# Shaping a minibinder for a MarR family transcriptional regulator

The target is a MarR family transcriptional regulator.

Target sequence: MAKKLVQDGSCPVATTISLLNSQWKILIMRELLLHPSERYSELQHSVAGISQKMLTQSLHEMTADGIVQRQVFPEVPPHVEYRLTELGQSMDPILKAMHNWGNQYLASHPEKRRTNKQPENDFAQKRP

Starting minibinder sequence: ETIEEFVRDLAGDDPVEQAEYRLYFLLGAYGDSTDPERRREIVRMIREQNEYLRRQGEPGFFQ

This is the structural model for those sequences.
Amino acid sequence: MAKKLVQDGSCPVATTISLLNSQWKILIMRELLLHPSERYSELQHSVAGISQKMLTQSLHEMTADGIVQRQVFPEVPPHVEYRLTELGQSMDPILKAMHNWGNQYLASHPEKRRTNKQPENDFAQKRP
Amino acid sequence: ETIEEFVRDLAGDDPVEQAEYRLYFLLGAYGDSTDPERRREIVRMIREQNEYLRRQGEPGFFQ
């Protein structure tokens, strides 16, 4: 039964992976778990390197999948914030498990952490 | 990259999806704008796209 996990898409693990199947969706999810509600421009600044095209496409897809929702403030200057739905919030244990596993991996593969040298001096304090 | 190039790339020729993607872009552009004239123009464009969606039977982003 497990031999069909990636081919027919009915595997629950593959389904879960498909909801966060790009680096951008994972980073957006992490940001919205840390900051419960954010504007489009705040997300763009918080997710380093994301383009407007990728952010818009990711938010549209995550909204269609039911893990993100728009909160709209009409009749005032158009003000939209994005937040996780209750379904989206329920993915938090998955992201925590991935984070913990990744930290253990990097602890035993320190070259993977330092290969790029960017966290040493370039971007470390650009984020709050 | 203009709004229309961006929207066409994501939605192809589907006018409902184009309007939806245009709304996402316009909301982001509004948040980045400080010019009152430009902000007023963006609000007008947002309302036009929202009305179009509602006329097509879609819920739109706003009432």

All structures and outcomes here are computed rather than measured, with each change in binding reflecting how a model rates the variant's predicted interface.

## 1. F61W

Phe61 sits in a loop near the C-terminus of the starting binder, which cannot be placed reliably on the target. What does a larger aromatic ring, F61W, do?

Predicted affinity is higher, and this variant becomes the current lead. Trp61 rests against the target's Arg70. A broad, electron-rich indole suits a positively charged arginine, which may help the binder settle into position.

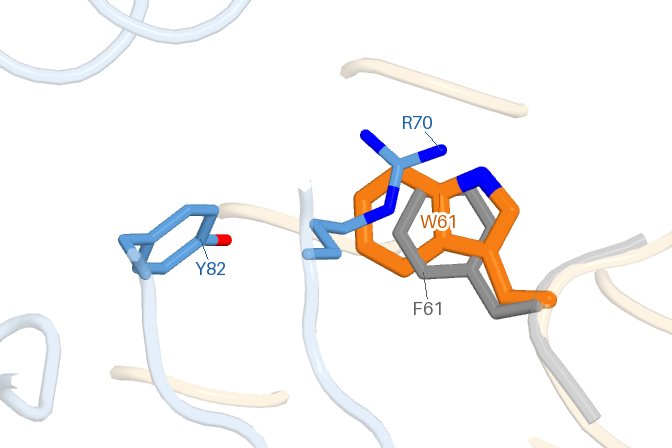
F61W with target Arg70 and Tyr82, showing the old side chain in gray, the new one in orange and target residues in blue. Dashes in these pictures mark polar contacts in a single prediction; the text goes by what most predictions agree on, which may be fewer bonds.

## 2. Y24L

Tyr24, on the binder's second helix, lies against target Thr56, His60 and Tyr82 and hydrogen-bonds to Arg70. How does a purely hydrophobic side chain fare here, with Y24L?

The calculation disfavors it, so Tyr24 stays. The variant has no dependable placement from which to read contacts. Leucine lacks both the flat ring and the hydroxyl, and either loss could matter in such partly polar surroundings.

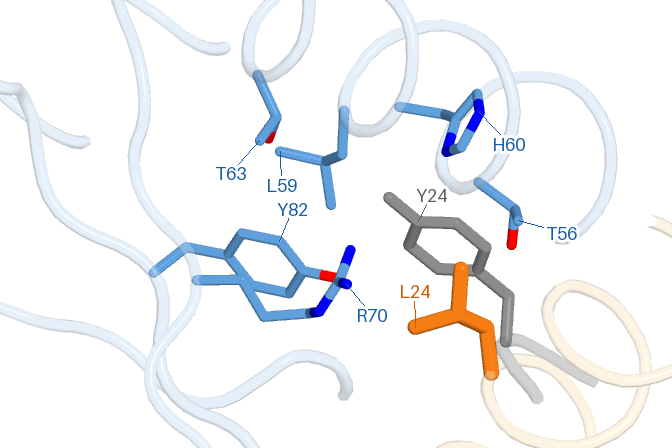
Y24L among target Thr56, His60, Arg70 and Tyr82.

## 3. L10F

On the binder's first helix, Leu10 touches target Thr56 and Gln57. What happens when L10F exchanges its branched side chain for a ring?

Predicted affinity is much lower, and leucine is retained. The binder's position on the target becomes uncertain. Perhaps the larger, rigid ring does not fit the space that leucine fills, though there are no reliable contacts to confirm this.

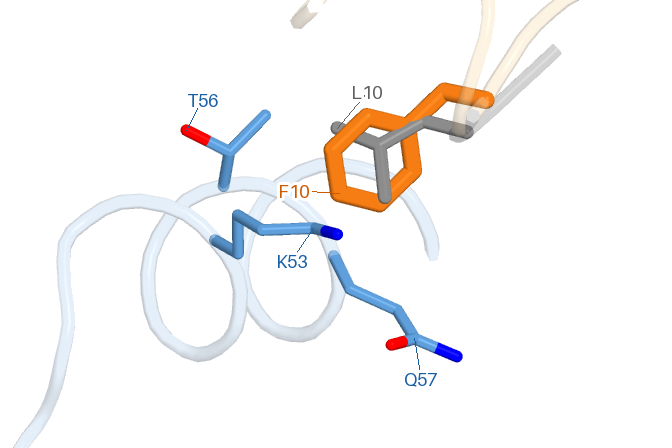
L10F beside target Lys53, Thr56 and Gln57.

## 4. G31E

Gly31, in the binder's second helix, makes no consistent contact with the target. What comes of giving it a long, acidic side chain through G31E?

The modelled interface improves greatly, and G31E joins F61W in the current lead. Glu31 lies against target Arg39 and Ser41, hydrogen-bonding to the backbone of Tyr40 and Ser41 and to the Ser41 side chain. Backbone NH groups at the start of a helix often lack partners, so the carboxylate probably caps this target helix. The nearby arginine may make its charge more welcome still.

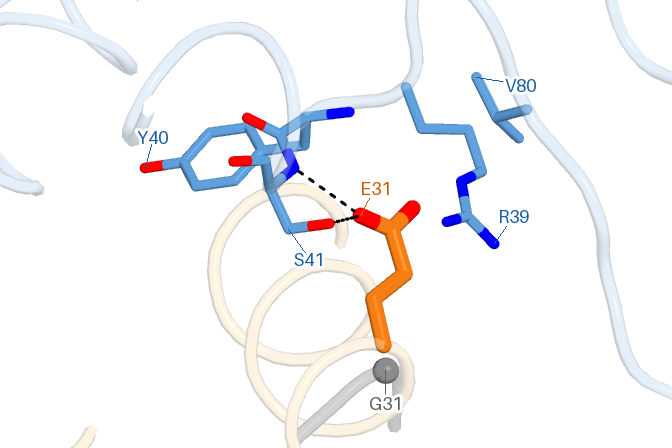
G31E with target Arg39, Tyr40 and Ser41.

## 5. F62I

Phe62, in the binder's C-terminal loop, covers a hydrophobic patch formed by target Val72, Pro78 and Val80. F62I keeps the position nonpolar but changes its shape. How does the patch respond?

The modelled interface deteriorates, so the current lead keeps Phe62. Isoleucine only grazes Val72 and Pro78 and does not reach Val80, while binder Leu27 also loses touch with Pro78. The patch seems to need the reach and breadth of the ring.

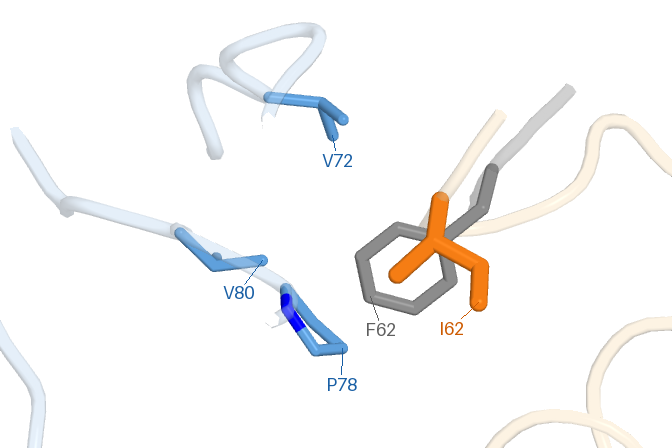
F62I facing target Val72, Pro78 and Val80.

## 6. Y24Q

In the current lead, Tyr24 nestles among target Tyr40, Thr56, His60 and Tyr82 and hydrogen-bonds to Arg70. What if Y24Q puts a flexible amide there?

This substitution is strongly disfavored by the calculation and is dropped. Gln24 touches Thr56 and hydrogen-bonds to its backbone, as well as to Arg70 and Tyr82, but the ring's wider packing is gone. Binder Phe6 also loses target Gln52 and Thr56, and binder Leu10 loses Thr56. Hydrogen bonds apparently cannot replace the surface that tyrosine covers.

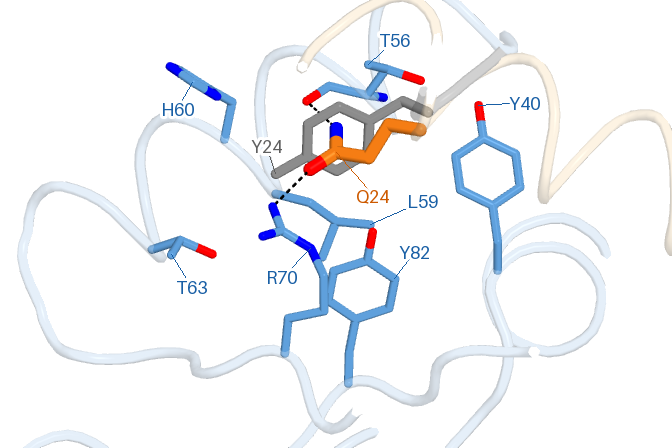
Y24Q surrounded by target Tyr40, Thr56, His60, Arg70 and Tyr82.

## 7. F6A

Phe6, on the binder's first helix, presses against target Gln52, Lys53 and Thr56. What follows when F6A trims it to a methyl group?

Predicted affinity is much higher, and F6A is carried forward with F61W and G31E. Ala6 touches only Lys53, and binder Leu10 gives up Thr56. However, binder Phe25 now meets Lys53 and Thr56, and binder Tyr24 gains a hydrogen bond to target His60. The old ring may have kept the second helix from seating properly: a residue can make contacts and still be in the way.

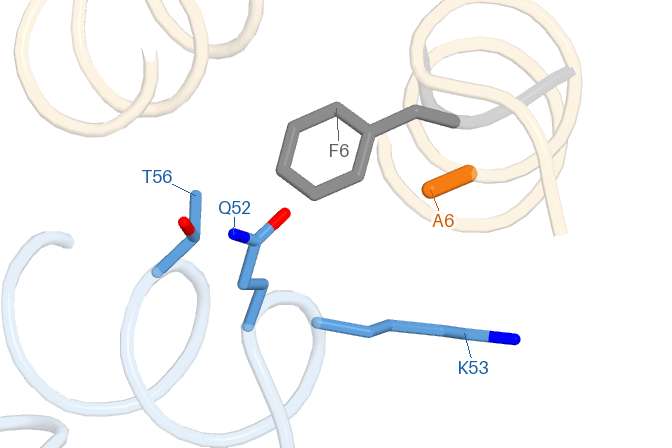
F6A next to target Gln52, Lys53 and Thr56.

## 8. L27S

Leu27, on the binder's second helix, leans on target Pro78 and Val80. What is the effect of making it small and polar with L27S?

Predicted affinity is about the same, and the current lead stands. Ser27 has no lasting contact with the target, so leucine's packing appears dispensable. The contacts alone do not explain why this patch is more forgiving here than at binder position 62.

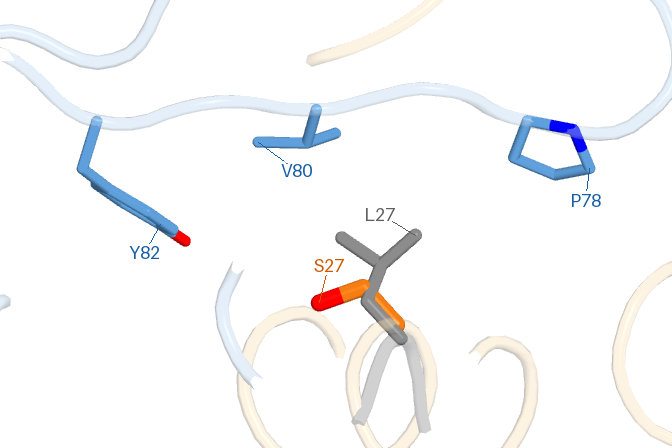
L27S near target Pro78, Val80 and Tyr82.

## 9. E31Y

Binder Glu31 touches target Arg39 and is hydrogen-bonded to Tyr40 and Ser41. Tyrosine can also form hydrogen bonds, so how does E31Y compare?

The modelled interface deteriorates sharply, and Glu31 remains. Tyr31 bonds to the backbone of target Pro78 instead, leaving glutamate's partners behind. Binder Asp32 gains a hydrogen bond to target Gln52, while binder Tyr24 loses its bond to His60. A neutral hydroxyl on a bulky ring probably cannot cap the helix as a carboxylate does.

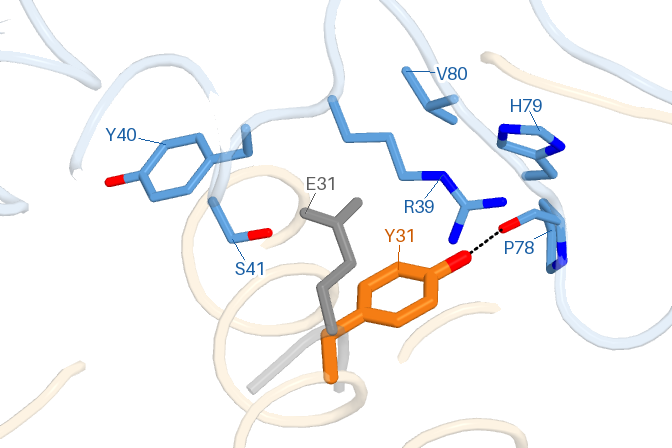
E31Y with target Arg39, Tyr40, Ser41 and Pro78.

## 10. A6G

The methyl group of binder Ala6 touches target Lys53. Where does removing it, with A6G, leave the design?

The calculation has no real preference, so alanine is kept. Gly6 only brushes Lys53, and binder Leu10 regains contact with target Thr56. This suggests that the earlier predicted gain came from removing phenylalanine, with little owed to the methyl itself.

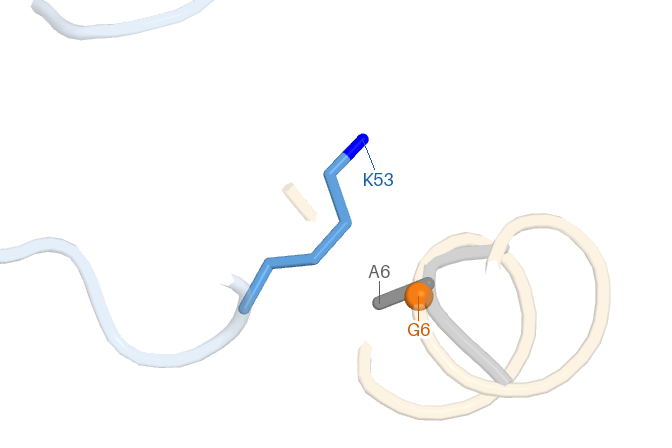
A6G beside target Lys53.

## 11. Y24D

Binder Tyr24 now contacts target Thr56, Leu59, His60 and Tyr82, with hydrogen bonds to His60 and Arg70. What does Y24D do by placing a negative charge near that arginine?

Predicted affinity is far lower, and tyrosine holds its place. Asp24 forms a salt bridge with Arg70, hydrogen-bonds to Tyr82 and touches Thr56, but it loses Leu59 and His60. Taken with leucine and glutamine, this points to a site that prefers a large aromatic ring with a polar tip.

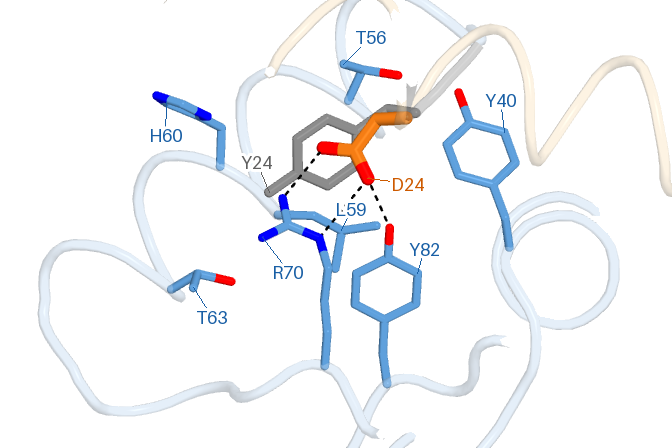
Y24D among target Thr56, Leu59, His60, Arg70 and Tyr82.

## 12. A6K

Binder Ala6 sits against target Lys53. What happens if A6K sets another long, positive side chain beside it?

The modelled interface is rated much as before, and the current lead is unchanged. Lys6 runs along Lys53 and hydrogen-bonds to target Gln52. Since glycine, alanine and lysine fare alike, the trouble with phenylalanine was probably its rigid bulk; a flexible chain can bend aside.

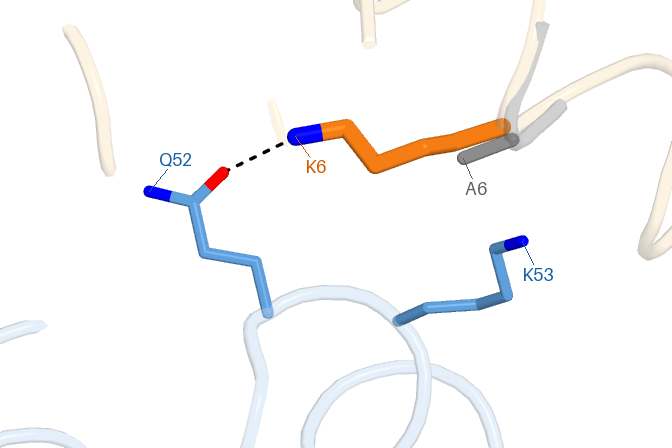
A6K with target Gln52 and Lys53.

## 13. I46G

Ile46, on the binder's third helix, makes only glancing contact with target Pro78. Does removing its side chain through I46G matter?

Predicted affinity hardly moves, and the substitution is not adopted. Gly46 has no persistent target contact. Binder Leu27 and Glu31 pick up packing with target Tyr40, and binder Asp32 bonds to Gln52, while binder Tyr24 loses its hydrogen bond to His60. These shifts may offset one another, and position 46 itself looks peripheral.

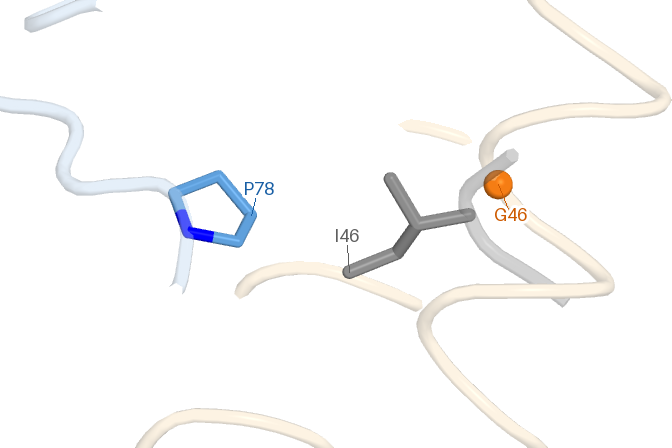
I46G near target Pro78.

## 14. D32E

Asp32, on the binder's second helix, skims target Ser41, Gln44 and His45. What does D32E do by extending the same charge one carbon farther?

It is neither favored nor disfavored by the calculation, so Asp32 stays. Glu32 settles against Ser41 but forms no hydrogen bond or salt bridge, which may be why the extra reach counts for little.

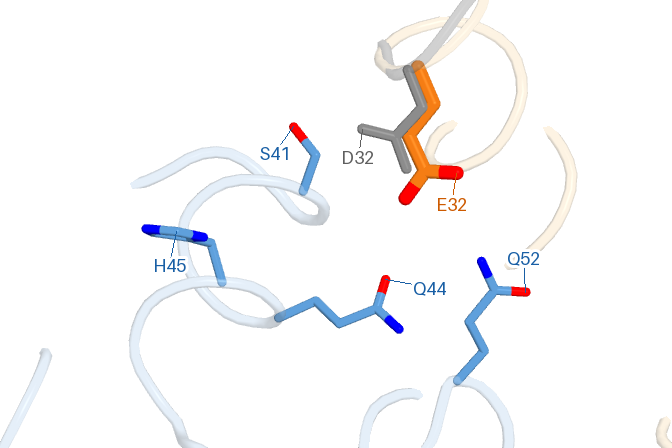
D32E alongside target Ser41, Gln44, His45 and Gln52.

## 15. E31T

Binder Glu31 reaches target Arg39, the Ser41 side chain and the backbone of Tyr40 and Ser41. How does a short, uncharged polar residue behave there, with E31T?

Predicted affinity drops steeply, and glutamate is retained. Thr31 still touches Ser41, but without the hydrogen bonds. Binder Ala6 also parts from target Lys53, and binder Tyr24 no longer bonds to His60. Together with glycine and tyrosine, threonine suggests that this site needs a carboxylate with enough reach.

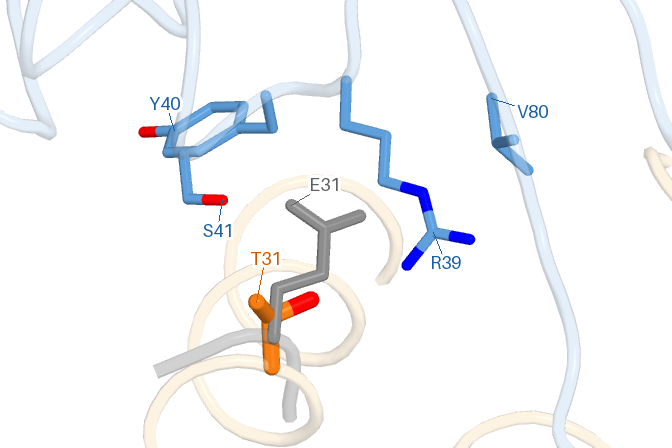
E31T facing target Arg39, Tyr40 and Ser41.

## 16. L10E

In the current lead, Leu10 lies against target Lys53 and Gln57. What results when L10E brings an acid next to that lysine?

The modelled interface deteriorates, so Leu10 stays. Glu10 touches the same residues but forms no salt bridge, and binder Glu1 loses its own bridge to Lys53. Binder Tyr24 gains contact with target Tyr40 while losing its hydrogen bond to His60. Glutamate's methylene groups may partly imitate leucine, at the cost of bringing an unpaired charge into the interface.

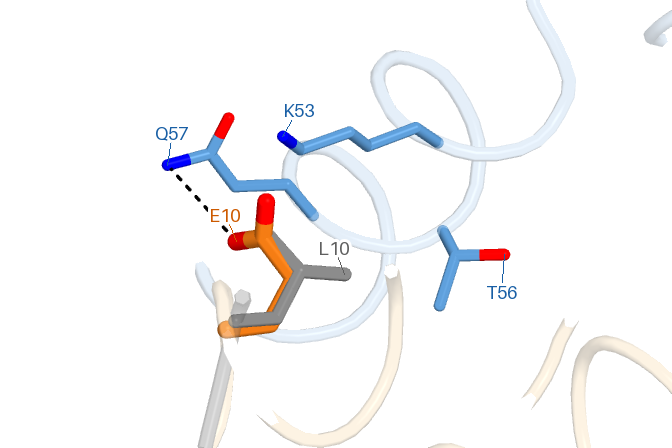
L10E with target Lys53, Thr56 and Gln57.

## 17. D9E

Asp9, on the binder's first helix, both rests against target Lys53 and forms a salt bridge with it. Does lengthening the acid with D9E make a difference?

Predicted affinity is essentially unchanged, and the current lead keeps aspartate. Glu9 preserves the salt bridge without the close packing. Lysine is flexible, so it can presumably meet either acid.

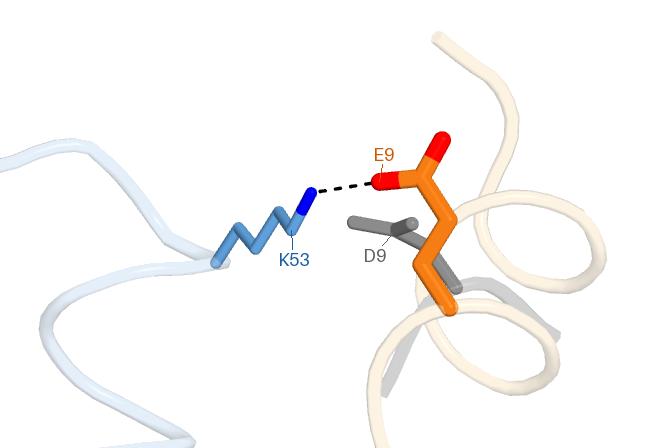
D9E next to target Lys53.

## 18. L10A

Binder Leu10 meets target Lys53 and Gln57 one helical turn from binder Ala6. What does alanine do at this position, through L10A?

The calculation strongly disfavors it, and it is set aside. Ala10 falls out of regular contact with the target. Binder Glu1 and Ala6 both lose their hold on Lys53, and binder Tyr24 loses its hydrogen bond to target His60. Leucine probably helps brace the first helix against the target, a job beyond the reach of a methyl group.

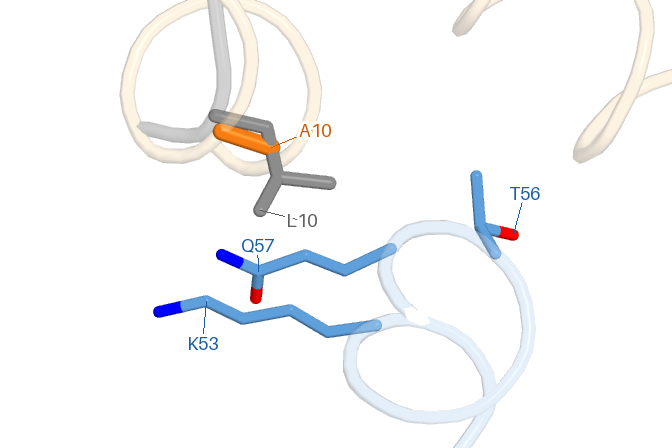
L10A near target Lys53, Thr56 and Gln57.

## 19. L10Y

Binder Leu10 touches target Lys53 and Gln57, but its side chain cannot hydrogen-bond to either. What about L10Y, which offers a ring and a hydroxyl?

Predicted affinity is much lower, leaving leucine in place. Tyr10 keeps both partners and hydrogen-bonds to Gln57. Binder Glu1 gains packing with Lys53, while binder Tyr24 loses its bond to target His60. These contacts do not explain so large a drop, particularly as I46G loses the same bond without penalty. Since phenylalanine also fares badly, an aromatic ring may be a poor fit here.

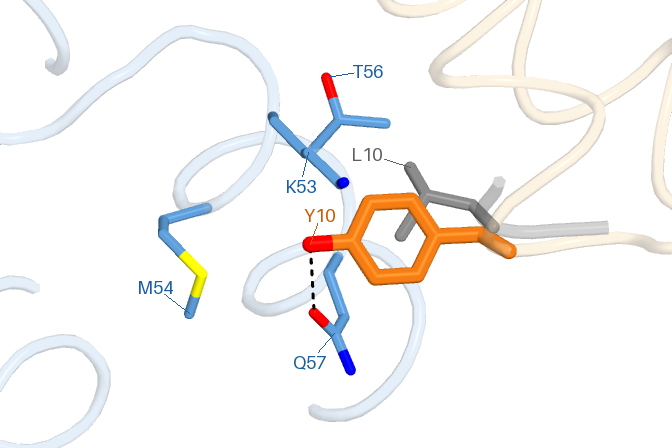
L10Y beside target Lys53, Met54, Thr56 and Gln57.

## The best-ranked design and what the target wants

The best design overall carries F6A, G31E and F61W. Its predicted affinity is far higher than that of the starting binder, and its interface is modelled with confidence.

Final sequence: ETIEEAVRDLAGDDPVEQAEYRLYFLLGAYEDSTDPERRREIVRMIREQNEYLRRQGEPGWFQ

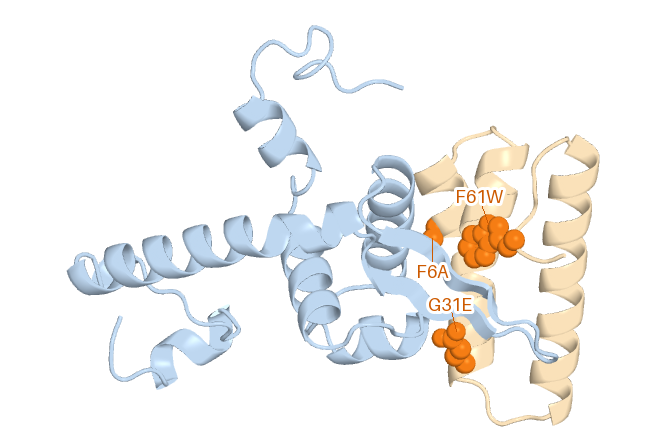
The whole final complex, with the target in pale blue, the binder in pale orange and the side chains from F6A, G31E and F61W as orange spheres.

The predictions favor a binder anchored through positions 24 and 31 of its second helix. At 24 they favor tyrosine, which packs among target Thr56, Leu59, His60 and Tyr82 while hydrogen-bonding to Arg70; leucine, glutamine and aspartate all fall short. At 31 they favor glutamate, reaching the backbone of target Tyr40 and Ser41, far above glycine, threonine or tyrosine.

In the binder's C-terminal loop, broad aromatic side chains are preferred: tryptophan over phenylalanine at 61, against target Arg70, and phenylalanine over isoleucine at 62, across target Val72, Pro78 and Val80.

On the first helix, the predictions favor a medium-sized aliphatic residue, leucine, at 10, against target Lys53 and Gln57, and they penalize alanine, glutamate and aromatic rings there. Position 6 accepts small or flexible residues, with phenylalanine the one to avoid, and either acid at 9 pairs with Lys53. Binder positions 27, 32 and 46 tolerate the substitutions tried, so the predictions leave more freedom there.